# Side-chain substitutions in a minibinder for a SnoaL-like domain-containing protein

Target, a SnoaL-like domain-containing protein: MEDREVRALLERHWSDVMDQDVVHEIYRQDAVLEFPQSGERFVGVANIRGFRDAYPATVTFAIRRMRGGGEFWVTEGEIAYDGGSPLRTVTIMEFRDGAVARETIYVAEPWEPPAWRARWTEAGGDGGGREPGHDAGA

Starting minibinder, 71 residues: SRAERRIERLLRRVDRLARQFQAAAGDGPRNARVLKRFRRAALAFFQYLAKNFKGEEAREYRRRVLEIAGP

The two are predicted to dock like this:
Amino acid sequence: MEDREVRALLERHWSDVMDQDVVHEIYRQDAVLEFPQSGERFVGVANIRGFRDAYPATVTFAIRRMRGGGEFWVTEGEIAYDGGSPLRTVTIMEFRDGAVARETIYVAEPWEPPAWRARWTEAGGDGGGREPGHDAGA
Amino acid sequence: SRAERRIERLLRRVDRLARQFQAAAGDGPRNARVLKRFRRAALAFFQYLAKNFKGEEAREYRRRVLEIAGP
Repeated sequence: MEDREVRALLERHWSDVMDQDVVHEIYRQDAVLEFPQSGERFVGVANIRGFRDAYPATVTFAIRRMRGGGEFWVTEGEIAYDGGSPLRTVTIMEFRDGAVARETIYVAEPWEPPAWRARWTEAGGDGGGREPGHDAGA
Repeated sequence: SRAERRIERLLRRVDRLARQFQAAAGDGPRNARVLKRFRRAALAFFQYLAKNFKGEEAREYRRRVLEIAGP
């Protein structure tokens, strides 16, 4: 499967995260989804679908950046619950035979930039001044 | 504050219903009823959080409910 086809598949996967059929099209039957932060592992698409179907909130997801190639892909994203402010996610997906065999998910709370180290951060406030031709999000 | 007391009550209800949902795992009809209540309690919590809290305080309450529900 070509990289542009994988990108399209992943964009579809996250296009409606509350649609259980769309979300679960991507997985192998024997896929493993894990959350290293809790040590949880969900083995098989039935278990993956089961916990998502029961999940007690309306979830929205937005892609920030998607990188990868071949059978290894990483999506940086934002997840929100019932219209709340977003959390940051990192989702690592390993494909086998055109479907996801393993998914690893990290979920992180954002924090306010601490003032004491502001002198070393990229200067902000002008709405994204950058060299011409560079990505707006970089 | 009143907002803090209310969100603490909502959080306790989410916690109780998560435990009831776990306890109902072998009783299909009861499991379905408790899941509905669990979802309603979680919705009420998240809506109240979004409306009444911001910044670090909001992140702390979200962290606490996600310890119950998971991401």

The site on the target comprised helical D53 and A54, the adjoining loop residues Y55, P56 and A57, and the strand residues F35, Y81, L87 and V107. Further loops contributed D82, S85, P86, E109, P110 and E112. The binder met this partly hydrophobic, partly acidic surface with its second and third helices and its C-terminal loop.

All structures, and all gains, losses and neutral effects reported here, were computed rather than measured. Each variant was compared with the parent sequence, meaning the best design at that point.

## 1. R to L at position 62

In the binder's third helix, R62 formed a salt bridge with target E109, hydrogen-bonded to the side chain and backbone of S85, and lay against L87. Leucine was predicted to weaken binding severely and was not retained. The variant could not be placed reliably on the target, probably because leucine can supply none of arginine's polar interactions.

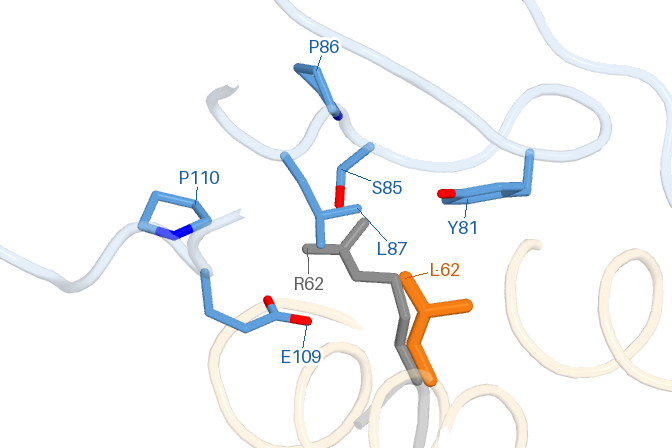
R to L at position 62, overlaid on the parent pose, with the old side chain gray, the new one orange and target residues, including S85, L87 and E109, blue. The close-ups each come from a single predicted structure, whose polar contacts are dashed; the description keeps to bonds found in a majority of the models.

## 2. R to W at position 59

A turn earlier, binder R59 paired with target E112, rested on P110 and hydrogen-bonded to that proline's backbone. The predicted effect of tryptophan was negative, so arginine stayed. No dependable bound structure emerged, and an aromatic ring was presumably a poor exchange for a positive charge beside this acidic loop.

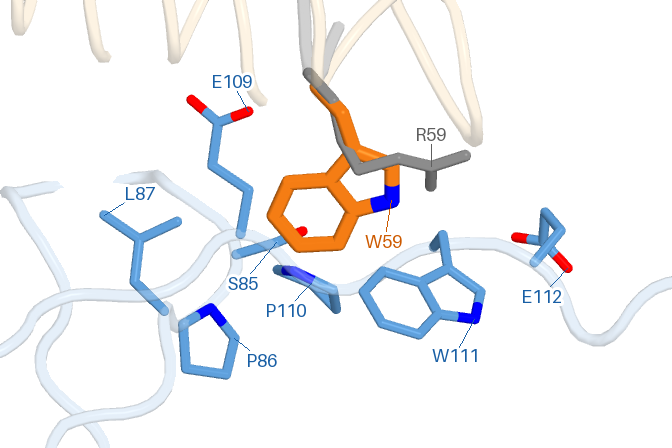
R to W at position 59, near target E109, P110 and E112.

## 3. P to D at position 71

The binder's last residue, P71, sat against target F35 and V107. With aspartate there, the variant was far less likely to bind, by the model, and was set aside. Its contacts were uncertain, but pressing a carboxylate onto this hydrophobic patch would be expected to carry a desolvation cost.

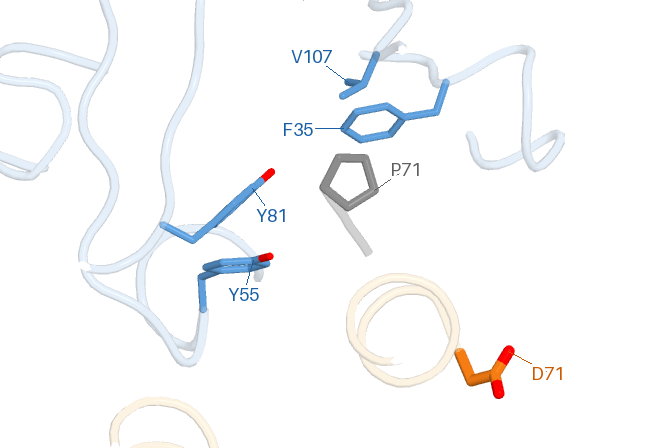
P to D at position 71, overlaid on the parent pose beside target F35 and V107.

## 4. L to W at position 66

L66, in the binder's third helix, leaned on target Y81. Tryptophan was predicted to diminish binding, and the parent sequence stood. The model settled on no clear arrangement of the complex, possibly because the indole was too large for the space beside the tyrosine.

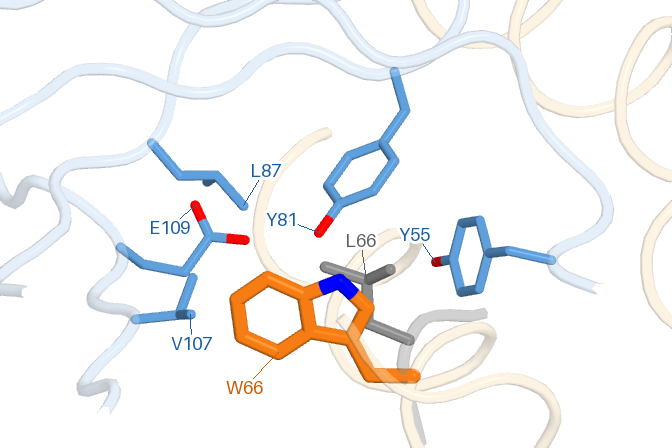
L to W at position 66, near target Y55, Y81 and L87.

## 5. A to I at position 69

Near the end of the same helix, binder A69 touched target Y55. Isoleucine was predicted to boost binding greatly, and this variant became the parent sequence. I69 kept the contact with Y55 and also reached target P56, suggesting that it covered hydrophobic surface that a methyl group had left exposed.

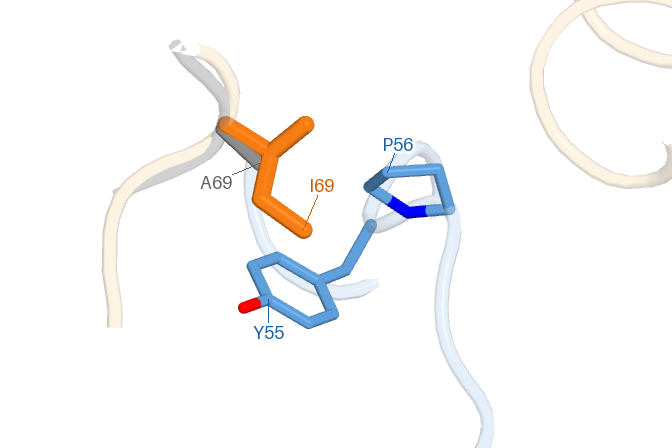
A to I at position 69, beside target Y55 and P56.

## 6. A to T at position 42

A42 met target P56 from the binder's second helix. Threonine was predicted to strengthen binding and was carried forward with I69. T42 contacted both P56 and A57 of the target, while binder R39 gained a hydrogen bond to the backbone of target Y55. A modest increase in size may have seated the helix more snugly along this loop.

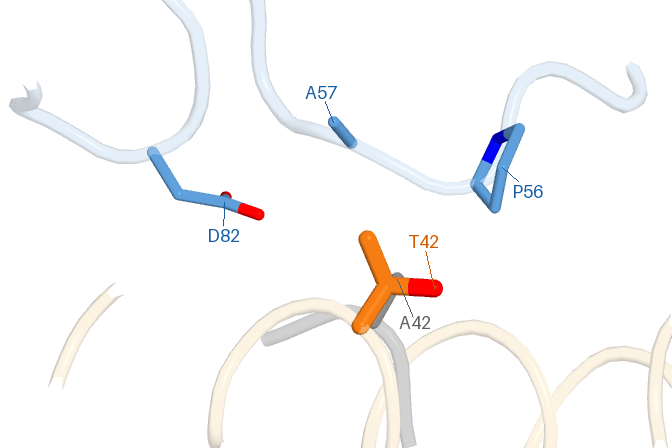
A to T at position 42, with target P56, A57 and D82.

## 7. T to K at position 42

Lysine next replaced the threonine lying against target P56 and A57. The predicted effect was strongly negative, and T42 remained. Without a trustworthy structure the cause could only be inferred, but a long, charged side chain may have fitted badly where the helix closely approached nonpolar residues.

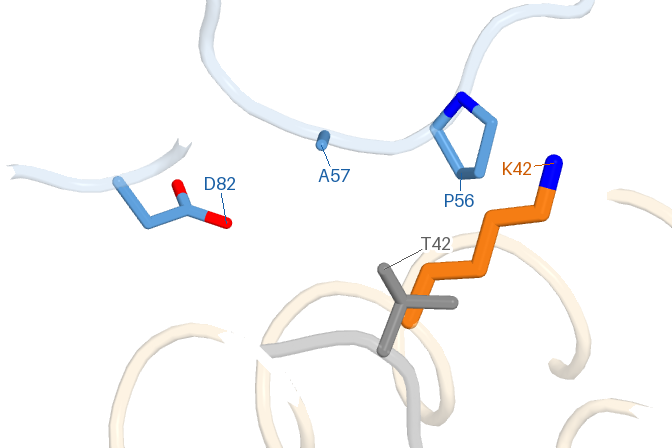
T to K at position 42, with target P56, A57 and D82.

## 8. F to W at position 38

F38, also in the binder's second helix, lay against target P56. The tryptophan variant was more likely to bind, by the model, and W38 joined T42 and I69 in the parent sequence. Its partner was still P56, so no new contact explained the gain. Aromatic faces pack favorably on proline rings, and the broader indole may have done so more fully.

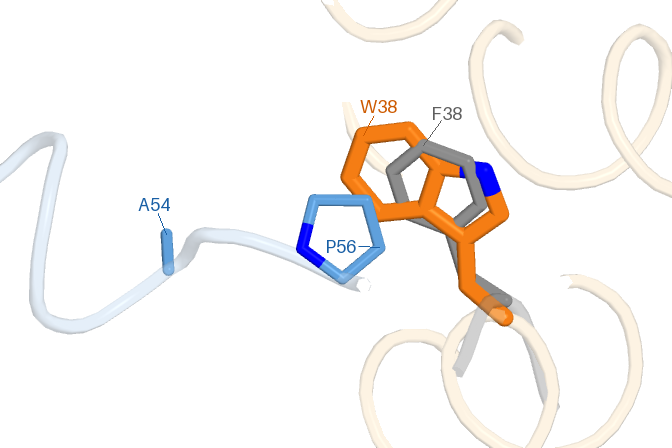
F to W at position 38, near target A54 and P56.

## 9. L to S at position 35

In the second helix, binder L35 touched target A54. Serine left predicted binding essentially unchanged and was not adopted. S35 made no persistent contact with the target, and binder R59 no longer rested on target P110. Neither packing interaction appeared to contribute much.

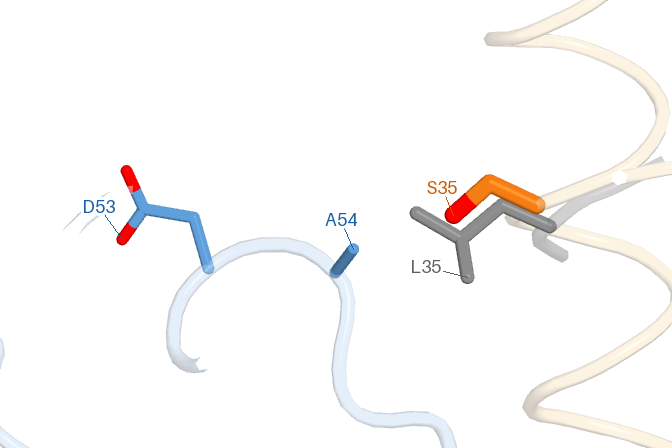
L to S at position 35, near target D53 and A54.

## 10. T to Y at position 42

Tyrosine was substituted for binder T42, the neighbor of target P56 and A57. Binding was predicted to weaken, so threonine was kept. Y42 preserved those contacts and added packing and a hydrogen bond with target D82. However, binder L43, F46 and R59 lost their packing on target D82, Y81 and P110, respectively. The large ring probably made its own contacts at the expense of the surrounding fit.

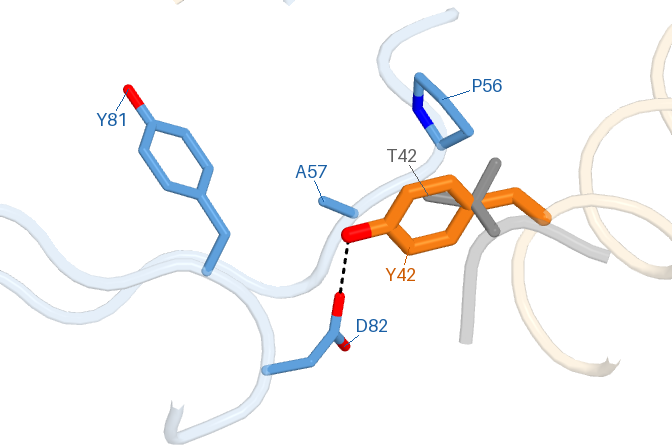
T to Y at position 42, with target P56, A57, Y81 and D82.

## 11. W to L at position 38

Binder W38 covered target P56 in the parent sequence. Exchanging it for leucine had a negative predicted effect, and tryptophan stayed. L38 still touched P56, but binder I69 lost contact with target Y55, and binder R59 lost its packing on P110 and its salt bridge with E112. A broad ring here may therefore have helped position the whole binder.

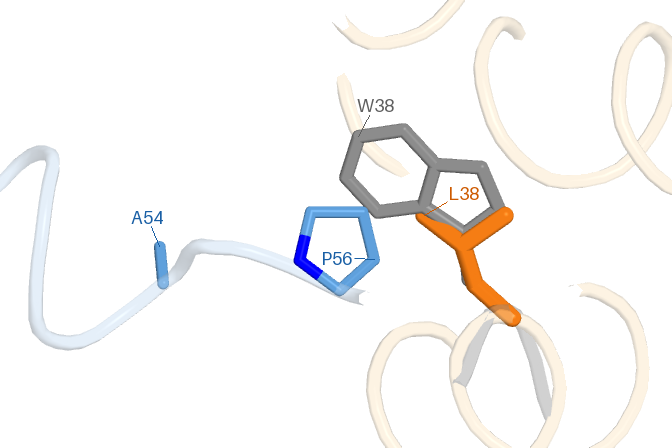
W to L at position 38, near target A54 and P56.

## 12. L to I at position 66

Binder L66, which adjoined target Y81, was changed to its isomer isoleucine. The predicted effect was neutral, leaving the parent sequence in place. I66 still met Y81, and binder R59 picked up packing against target E109. An aliphatic group of equal size apparently served equally well despite its different branching.

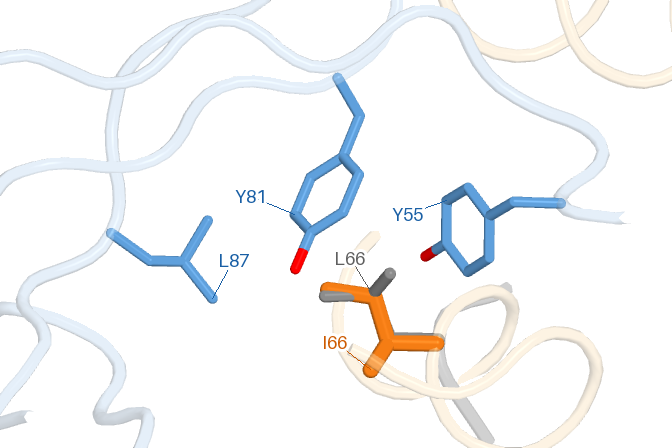
L to I at position 66, near target Y55, Y81 and L87.

## 13. L to K at position 43

L43, in the binder's second helix, lay alongside target D82. By the model, the lysine variant was about as likely to bind, and it was not carried forward. K43 packed against D82 without forming a salt bridge, which may explain why the complementary charge brought no benefit.

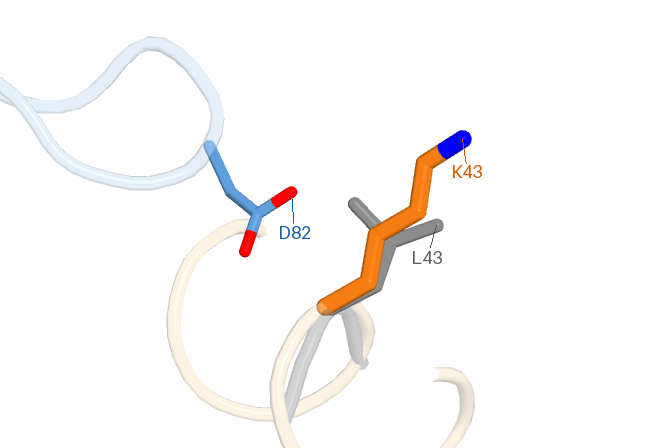
L to K at position 43, beside target D82.

## 14. L to V at position 66

Valine shortened the binder side chain that rested on target Y81. Predicted binding hardly moved, and leucine was retained. V66 maintained the contact, although binder L43 parted from target D82 and binder R62 lost its hydrogen bond to the side chain of target S85. The position seemed to tolerate a smaller aliphatic residue more readily than a bulky ring.

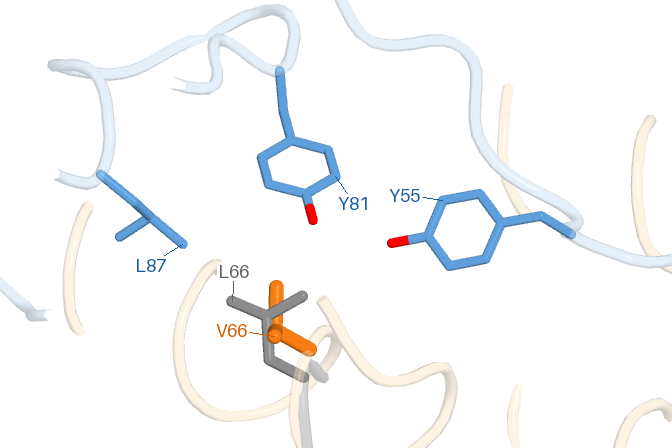
L to V at position 66, near target Y55, Y81 and L87.

## 15. K to A at position 36

K36, in the binder's second helix, had no lasting contact with the target. Alanine was predicted neither to boost nor to diminish binding appreciably, so the parent sequence was unchanged. A36 likewise found no partner, consistent with a position outside the interface.

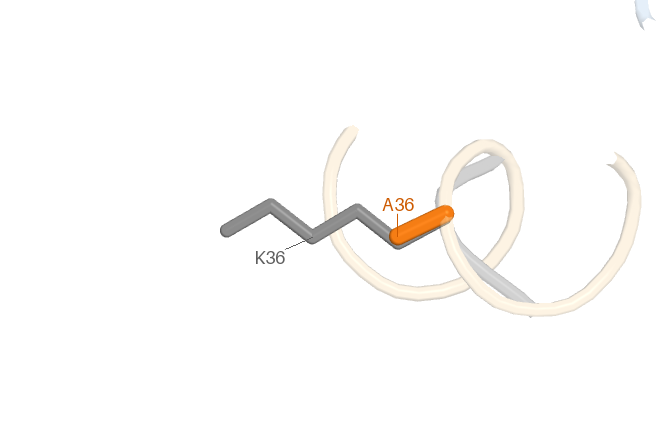
K to A at position 36, with no target residue near enough to be drawn.

## 16. L to K at position 35

Lysine took the place of binder L35, next to target A54. The model predicted little difference in binding, and leucine remained. K35 kept the contact with A54 and formed both a salt bridge with target D53 and a hydrogen bond to its backbone. The cost of desolvating and ordering a flexible lysine may have offset these additions.

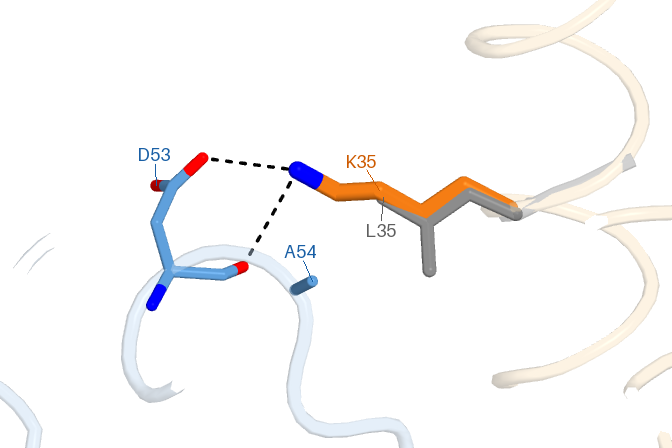
L to K at position 35, near target D53 and A54.

## 17. R to V at position 39

From the second helix, binder R39 hydrogen-bonded to the backbone of target D53 and Y55 and lay across P56. Valine was predicted to diminish binding sharply and was rejected. V39 retained only the packing on P56, and binder T42 lost touch with target A57. The backbone hydrogen bonds, which a valine side chain cannot make, had probably anchored this helix.

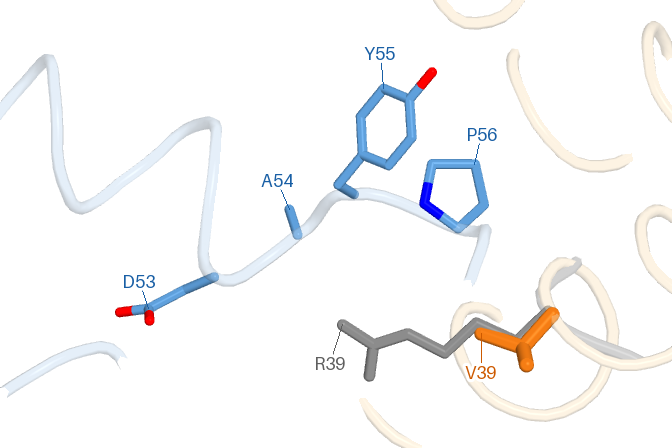
R to V at position 39, with target D53, A54, Y55 and P56.

## 18. I to W at position 69

Binder I69 spanned target Y55 and P56. Tryptophan made the design less likely to bind, by the model, and isoleucine was kept. W69 touched both residues and added a hydrogen bond to Y55, so the contacts did not account for the decline. The rigid indole may have exceeded the size that fitted comfortably.

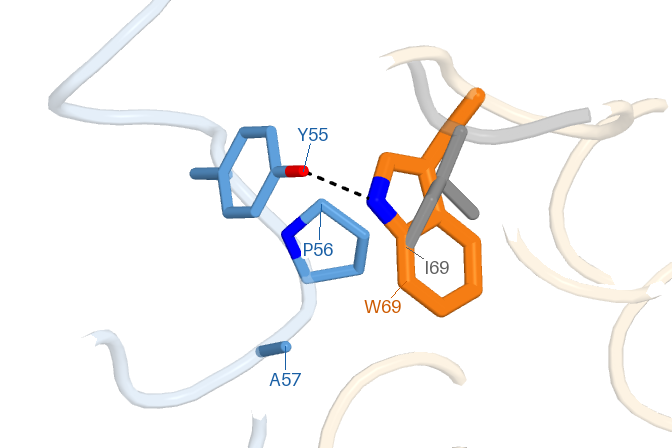
I to W at position 69, with target Y55, P56 and A57.

## 19. G to S at position 70

In the binder's terminal loop, G70 hydrogen-bonded through its backbone to target Y55. Serine was predicted to weaken binding greatly, and glycine stayed. The hydrogen bond survived, but binder P71 lost its contact with target F35. Glycine can adopt backbone angles unfavorable to other residues, and this freedom may have been needed to position the proline.

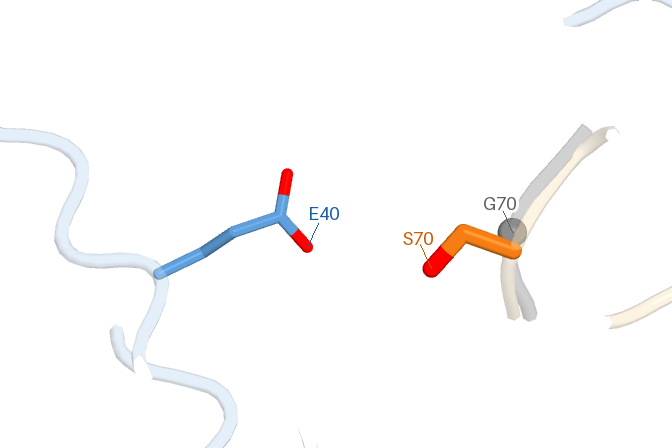
G to S at position 70, near target E40.

## The final design and what the predictions favor

The best design overall: SRAERRIERLLRRVDRLARQFQAAAGDGPRNARVLKRWRRATLAFFQYLAKNFKGEEAREYRRRVLEIIGP

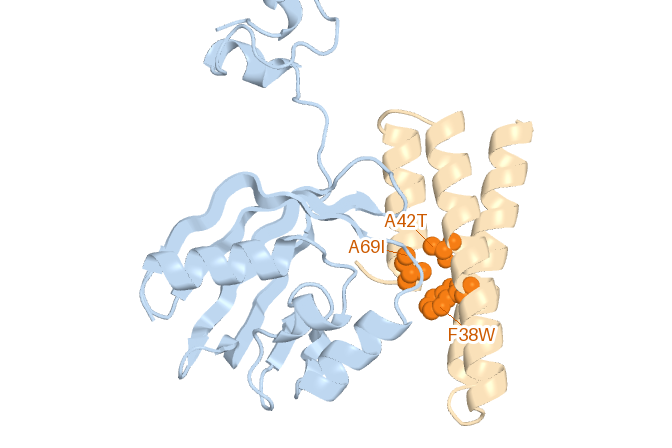
The final complex, with the target pale blue, the binder pale orange and the side chains that differ from the start as orange spheres.

This design combined A to I at position 69, A to T at position 42 and F to W at position 38. It was predicted to bind far more strongly than the starting sequence, and its interface was modelled with confidence. All three substituted residues contacted target P56. Binder F21, F46 and R63 also lay at the interface but were not varied.

Around target Y55, P56 and A57, the predictions favored close packing by binder side chains of matched size: a broad aromatic at position 38, a compact threonine at 42 and a branched aliphatic at 69. They favored arginine at 39 for reaching the target backbone, and at 59 and 62 for pairing with target E112 and E109. At the binder's C-terminus they favored glycine followed by proline, resting on target F35 and V107. Leucine, isoleucine and valine served comparably at binder position 66, while positions 35, 36 and 43 were indifferent to the substitutions tried.

The predictions disfavored hydrophobic replacements for those three arginines, leucine at 38, lysine or tyrosine at 42, tryptophan at 66 or 69, serine at 70 and aspartate at 71. An added hydrogen bond or salt bridge did not by itself ensure stronger predicted binding, and the favored substitutions were those that enlarged side chains around target P56 while preserving the existing polar contacts.